Nanobody swaps against a Bacillaceae phage protein

The target is a phage protein from Bacillaceae, possibly a single domain of it: MGGRPQKEWAIYKGDQFVFMGTTNECAKELGVHPDTIRFYSTPIYKKRLEKRGNLDNSTVVVDLGEVQEND

Starting nanobody, numbered sequentially like the target: QVQLVESGGGLVQAGGSLRLSCAASGRGASRYPMGWFRQAPGKEREFVAAIDSVGLTTYYADSVKGRFTISRDNAKNTVYLQMNSLKPEDTAVYYCAATRRIRNGRMREEEVAYWGQGTQVTVSS

Co-folded model of the target and the binder:
Amino acid sequence: MGGRPQKEWAIYKGDQFVFMGTTNECAKELGVHPDTIRFYSTPIYKKRLEKRGNLDNSTVVVDLGEVQEND
Amino acid sequence: QVQLVESGGGLVQAGGSLRLSCAASGRGASRYPMGWFRQAPGKEREFVAAIDSVGLTTYYADSVKGRFTISRDNAKNTVYLQMNSLKPEDTAVYYCAATRRIRNGRMREEEVAYWGQGTQVTVSS
């Protein structure tokens, strides 16, 4: 496999899907640093949201994995 | 580039059911939110239903809620539209669509990245 694999992510706001794209595309979409995309996908971040009861108004990112070649 | 191929269209009597399939292929095909639009003769193409990348959320036009169900099988890169309780006004060409974005509970035609060729659904009275 040539080249650098790229991860893609799904962005949710509350329980609504918003956008999917690469790390950089998602960072641009949200106006944040790419490291923030990775943080929003972590269990630690999601647990903080659950403790605060803030999930319905918060951004959550789901890891879709690396882009696969053809199906 | 993603290719979308619809199947399952046909002629059915009012009150009947059909299941449409949309097979997706190409780089990253399994990751797109996908959905269906339809176009009746002489009318604008309209949104029908959408499903997100992982199959967690689904969205429906008001005219089909409770009658149509969208689902996906990411292992097969295929999206399905189960159409029950069909009415003559559901007669249209149905188009599979893929996008990177869902806004206000729907896909928008101008934001669709990939279209299928369409499949005809005809509902007779």
């Amino acid at each position: 496999m040539g080249g650098r694999p790229q991860k893609e992510w799904a962005i949710y706001k509350g329980d609504q899907f918003v956008f999917m794209g690469t790390t950089n595309e998602c960072a641009k979409e949200l106006g944040v640093h790419p490291d923030t995309i990775r943080f929003y996908s972590t269990p630690i971040y999601k647990k903080r949201l659950e403790k605060r009861g803030n999930l319905d108004n918060s951004t959550v990112v789901v890891d879709l994995g690396e882009v696969q070649e053809n199906d | 580039q993603v290719q979308l191929v619809e199947s399952g269209g046909g002629l059915v009597q009012a009150g009947g059911s059909l299941r449409l399939s949309c097979a997706a292929s190409g780089r990253g095909a399994s990751r797109y939110p996908m959905g269906w639009f339809r176009q009746a003769p002489g009318k604008e193409r309209e949104f029908v239903a959408a499903i997100d990348s992982v199959g967690l959320t689904t969205y429906y036009a008001d005219s089909v809620k409770g009658r149509f169900t969208i689902s996906r099988d990411n292992a097969k890169n295929t999206v399905y539209l189960q159409m029950n309780s069909l009415k003559p006004e559901d007669t249209a060409v149905y188009y599979c669509a893929a996008t990177r974005r869902i806004r206000n509970g729907r896909m928008r035609e101008e934001e669709v990245a990939y279209w299928g060729q369409g499949t005809q659904v005809t509902v007779s009275s």

All structures and effects on binding described here are computed predictions, not laboratory measurements.

Trial 1. Y32I replaces a binder CDR1 tyrosine that only grazes target M20. Computed binding goes down, and the starting design remains the parent. The variant cannot be placed reliably on the target. So marginal a contact hardly explains the loss, though the ring may support the loop's shape.

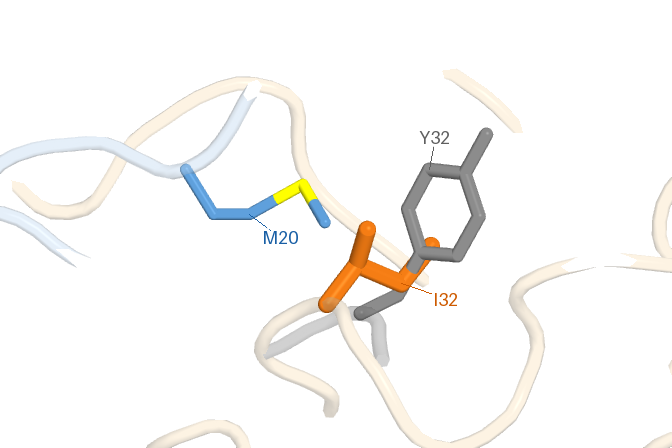
Y32I near target M20, with the variant laid onto the parent's pose (old side chain gray, new one orange, target residues blue). Only one of the repeated predictions is pictured each time, with dashes for its possible hydrogen bonds; the discussion ignores those that don't recur across predictions.

Trial 2. R31Y removes a CDR1 arginine that forms a salt bridge with target E8, hydrogen-bonds to the backbone of L64 and E66, and rests against L64 and V67. The variant is expected to be a much weaker binder and is dropped. No dependable pose emerges. Tyrosine probably cannot replace arginine's positive charge and branched set of hydrogen-bond donors.

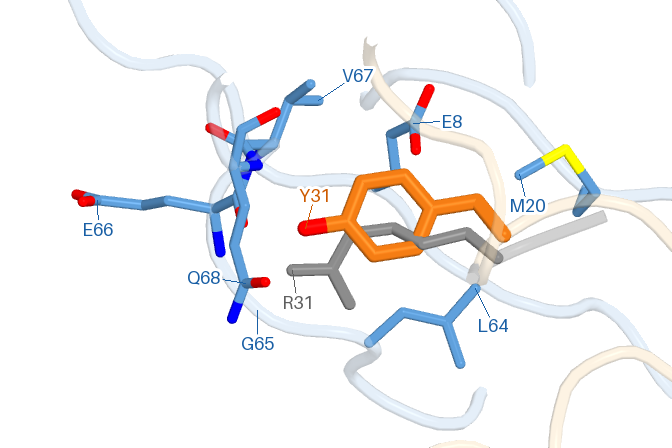
R31Y laid onto the parent's pose, among target residues including E8, L64, E66 and V67.

Trial 3. I102G strips the side chain from a CDR3 residue that lies against target F17 and makes a backbone hydrogen bond with V18. It underperforms badly in silico and is discarded. Its placement is uncertain, but glycine plausibly gives up the hydrophobic contact and loosens the backbone that pairs with the target strand.

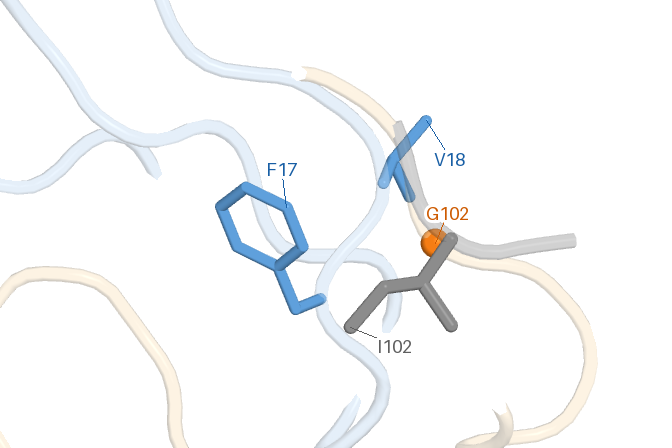
I102G beside target F17 and V18.

Trial 4. T57A shortens a CDR2 threonine in light contact with target Y12, D15 and F17. Computed binding is essentially unchanged, so the parent stays. Alanine just brushes D15, while binder R31 adds a hydrogen bond to the target's G65 backbone. The threonine apparently contributes little.

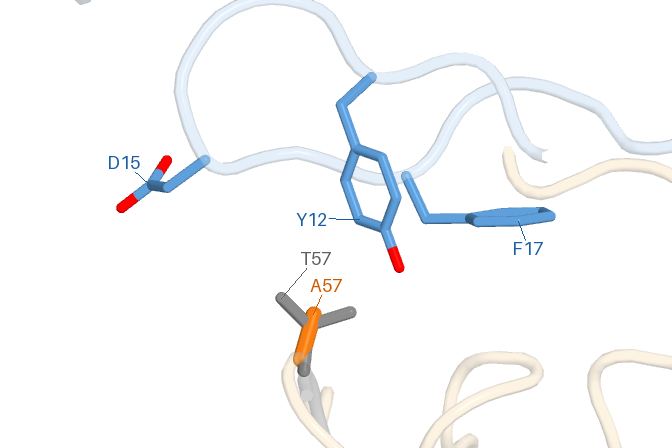
T57A with target Y12, D15 and F17.

Trial 5. Y59F deletes the hydroxyl through which this CDR2 tyrosine hydrogen-bonds to the backbone of target F17. The variant scores below the parent in the prediction and is not kept. Its pose is unreliable, but since only the hydroxyl differs, the missing bond is the likely cause.

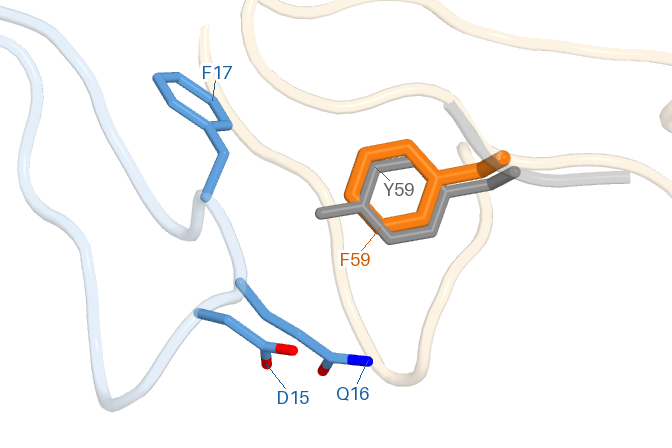
Y59F with target D15, Q16 and F17.

Trial 6. T57I puts a larger, nonpolar side chain where the binder's threonine skims target Y12, D15 and F17. This design is expected to be a stronger binder and becomes the parent. Isoleucine settles against Y12, D15 and Q16. It retains threonine's branching and probably fills space that neither threonine nor alanine occupies.

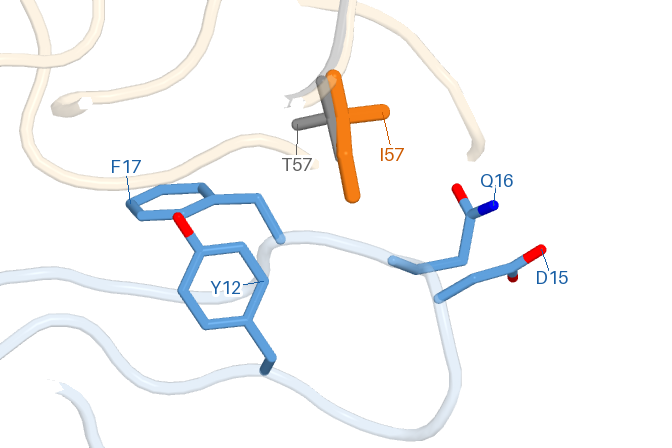
T57I with target Y12, D15, Q16 and F17.

Trial 7. R101L replaces a CDR3 arginine that leans on target F19 and forms a salt bridge with E29. Computed binding goes down sharply, and the swap is rejected. Leucine still meets F19, but the salt bridge disappears, as does a hydrogen bond from binder R100 to the target's M20 backbone. Hydrophobic contact alone seems insufficient here.

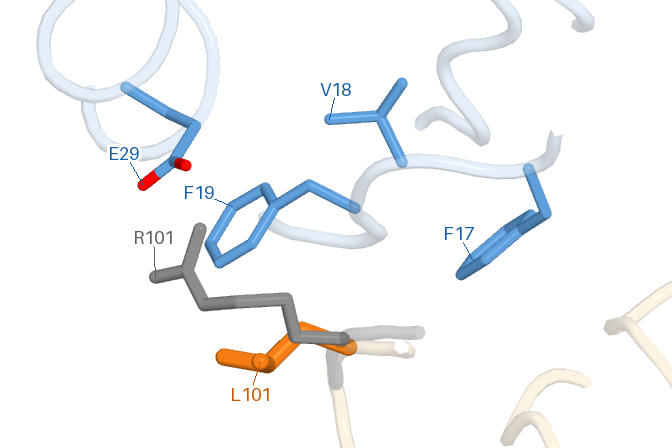
R101L with target F17, V18, F19 and E29.

Trial 8. G55R adds a long side chain at a CDR2 glycine that has no persistent contact with the target. The variant outperforms the parent in silico and replaces it, carrying T57I along. R55 lies against target Y12 and hydrogen-bonds to it through its own backbone. CDR1 contacts also shift: binder G28 trades its backbone partner Q68 for D71, and R31 gains contacts with G65 and V67 while easing away from E8. Binder P33 loses touch with M20. Covering more of Y12 is a plausible source of the gain, although these shifts may contribute.

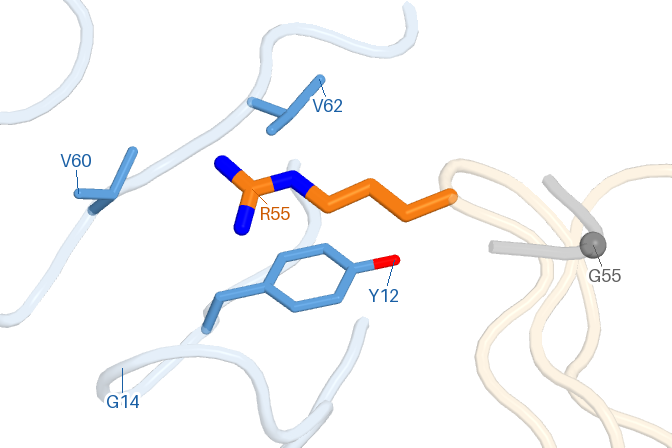
G55R with target Y12, G14, V60 and V62, the old binder laid onto the new pose.

Trial 9. G26R enlarges a CDR1 glycine that sits at the edge of target D71. The prediction is level with the parent, which is retained. Arginine only skirts E69 and N70. Binder Y59 gains a hydrogen bond to target Q16, while the R27 salt bridge to E69 and the G28 backbone bond to D71 vanish. Extra positive charge near the target's acidic tail appears to bring no net benefit.

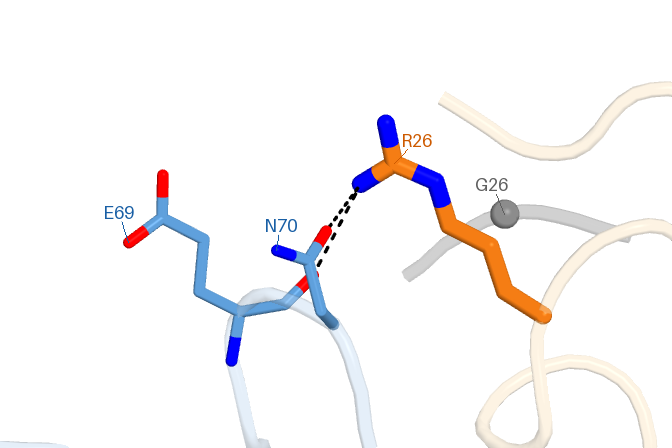
G26R near target E69 and N70.

Trial 10. R55M removes the charge from the binder residue that covers target Y12 and bonds to it through the backbone. Computed binding holds steady, and arginine stays. Methionine preserves both interactions, though binder R27 loses its salt bridge with target E69. This suggests that position 55 helps through its bulk rather than its charge.

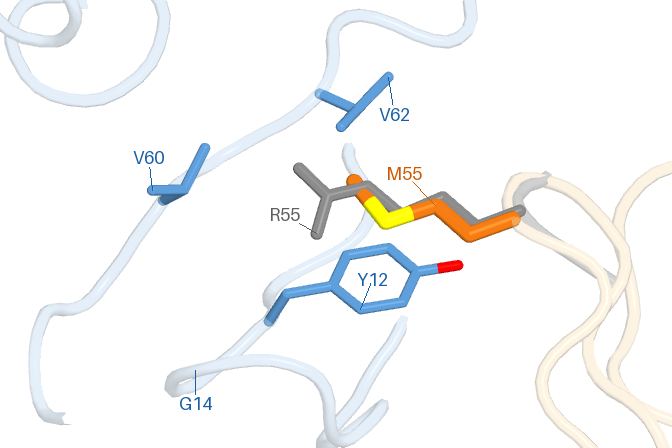
R55M with target Y12, G14, V60 and V62.

Trial 11. R101I places a branched hydrophobic residue where the binder's arginine contacts target F19 and pairs with E29. The variant is expected to be a weaker binder and is set aside. Isoleucine keeps the F19 contact, and binder R103 takes over the salt bridge to E29. That substitute may explain why the drop is milder than with leucine, although the parents differ.

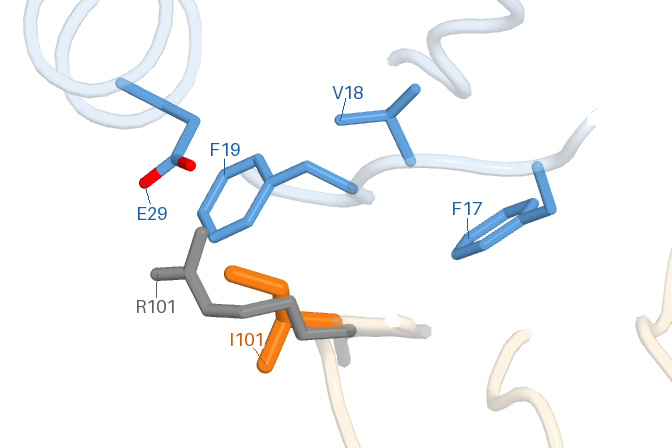
R101I with target F17, V18, F19 and E29.

Trial 12. I102P introduces proline at the CDR3 residue that contacts target F17 and pairs with the V18 backbone. In the prediction it scores far below the parent, which stays. Proline still touches F17, but the V18 bond is gone. Binder Y59 and G28 also lose their bonds to target F17 and D71, while I57 gains contact with D15. Proline has no backbone NH to donate, which probably disrupts pairing along the strand.

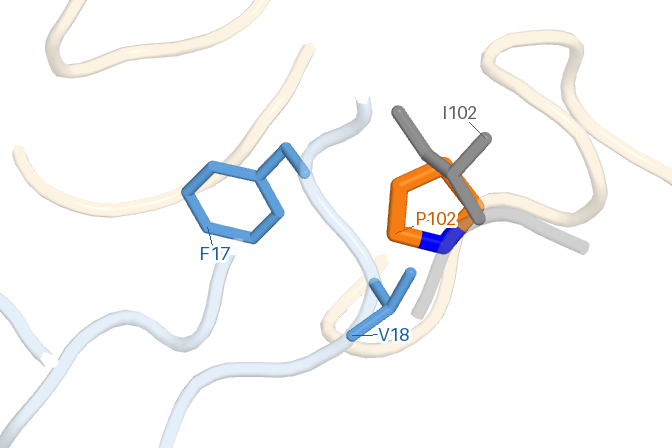
I102P beside target F17 and V18.

Trial 13. R27V replaces a CDR1 arginine that rests on target V67 and forms a salt bridge with E69. Computed binding barely moves, and the swap is not adopted. Valine makes only glancing contact with V67, Q68 and D71, and binder G28 and R31 lose their polar links to D71. These bonds to the target's tail thus seem dispensable.

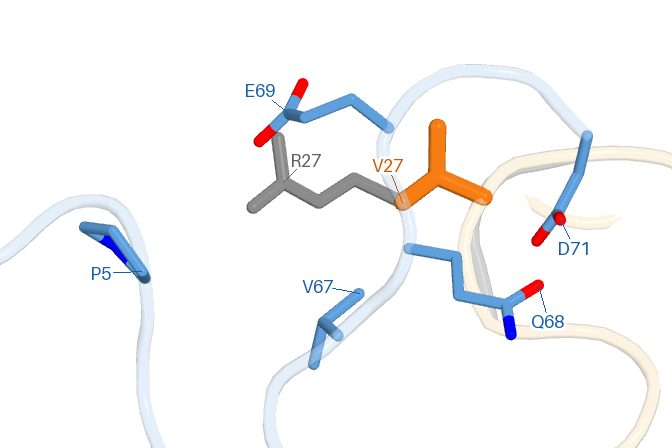
R27V with target P5, V67, Q68, E69 and D71.

Trial 14. I102Y sets an aromatic ring where the binder's isoleucine meets target F17 and bonds to the V18 backbone. It underperforms the parent in silico and is dropped. Both local interactions survive, and binder I57 gains contact with target D15. However, binder D52 loses contact with F17, R55 its bond to Y12, and G28 its bond to D71. The bulkier ring may push the binder slightly out of place.

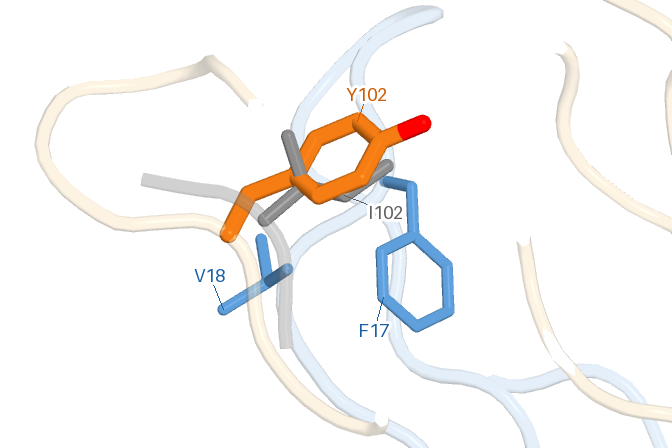
I102Y beside target F17 and V18.

Trial 15. S30D puts a negative charge on a CDR1 serine that hydrogen-bonds to target D71. The variant is expected to bind about as well as the parent, which remains. Aspartate finds no lasting partner, and binder G28 and R31 also lose their polar links to D71. Like charges may repel here, but at little apparent cost.

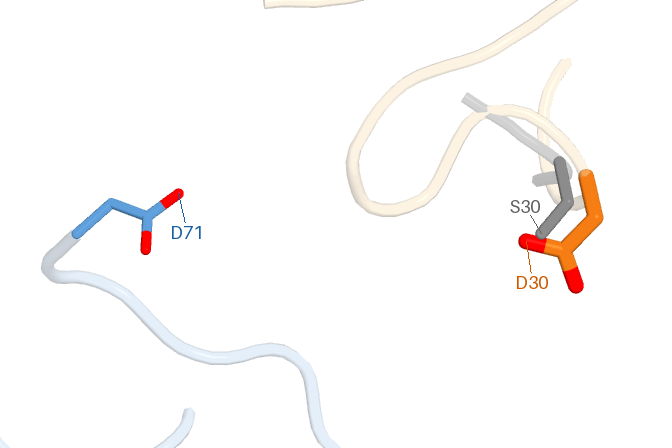
S30D near target D71.

Trial 16. R31I replaces the binder arginine that now forms salt bridges with target E8 and D71, hydrogen-bonds to the backbone of L64, G65 and E66, and lies along L64, V67 and D71. Computed binding goes down, so arginine is kept. Isoleucine nestles against E8, M20 and L64, and binder R27 and P33 gain contact with Q68 and M20 respectively, while G28 loses its D71 bond. The new packing apparently cannot make up for arginine's polar network.

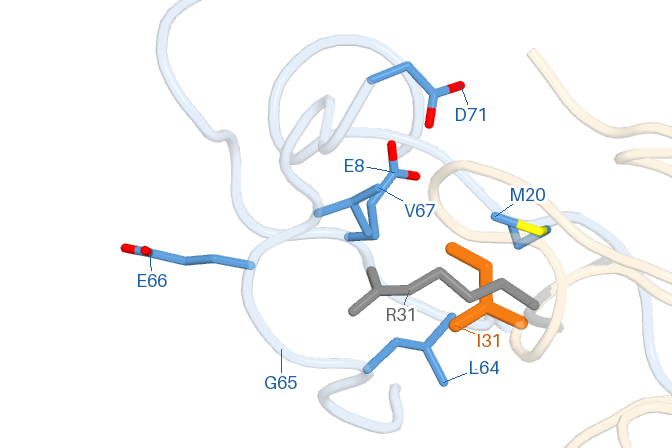
R31I among target residues including E8, M20, L64 and D71.

Trial 17. Y59F again removes the binder hydroxyl that bonds to the target's F17 backbone, now in a parent carrying G55R/T57I. The variant scores below that parent computationally and is discarded. Phenylalanine rests on target Q16 without the hydrogen bond, and binder R27 loses its salt bridge to E69. The same result in different parents supports a role for the hydroxyl.

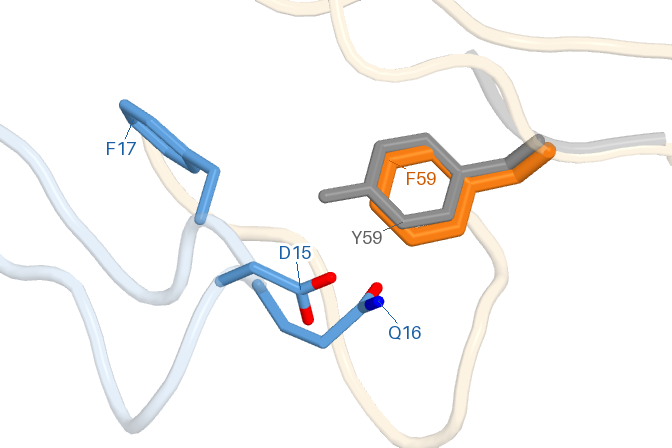
Y59F with target D15, Q16 and F17.

Trial 18. R55F offers an aromatic ring in place of the binder arginine that covers target Y12 and bonds to it through the backbone. It matches the parent in silico and is not carried forward. Phenylalanine contacts Y12 and V62 but lacks the backbone bond, and binder G28 loses its bond to D71. Contact with Y12, shared by arginine, methionine and phenylalanine, is probably what matters.

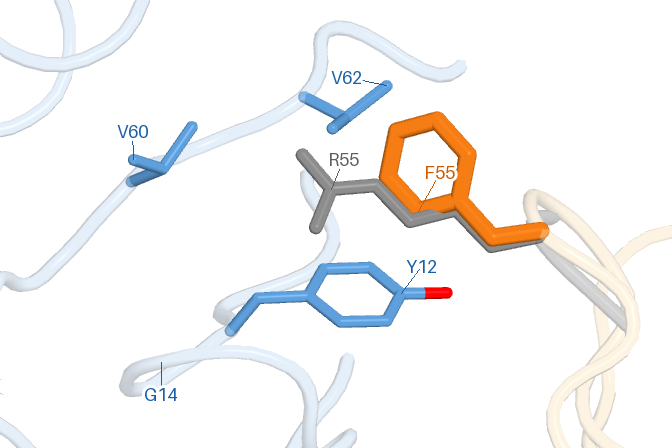
R55F with target Y12, G14, V60 and V62.

The best design overall is G55R/T57I, which is expected to be a much stronger binder than the starting nanobody, with moderate confidence in its predicted interface: QVQLVESGGGLVQAGGSLRLSCAASGRGASRYPMGWFRQAPGKEREFVAAIDSVRLITYYADSVKGRFTISRDNAKNTVYLQMNSLKPEDTAVYYCAATRRIRNGRMREEEVAYWGQGTQVTVSS

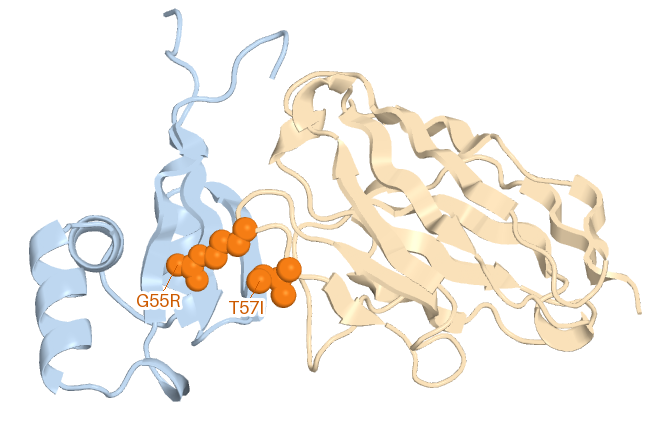
The final complex, with the target pale blue, the binder pale orange and the side chains that differ from the start as orange spheres.

Against this target, the predictions favor a CDR3 that pairs with the strand from F17 to M20. Binder position 102 suits a medium-sized hydrophobic residue with a free backbone NH, such as isoleucine, and position 101 suits an arginine that reaches both F19 and E29. Binder R100 bonds to target E8 and M20, but no trial tests it. In CDR1, arginine is preferred at position 31, where it engages target E8 and the L64 to E66 backbone, as is tyrosine over isoleucine at 32.

In CDR2, the predictions favor the Y59 hydroxyl, a large side chain at 55 against target Y12, charged or not, and isoleucine at 57, although its packing is not prominent in the final model. Swaps at binder positions 26, 27 and 30, facing the target's acidic tail, make little computed difference. The changes to avoid are glycine, proline or tyrosine at 102, loss of the Y59 hydroxyl, and hydrophobic replacements for R31 or R101.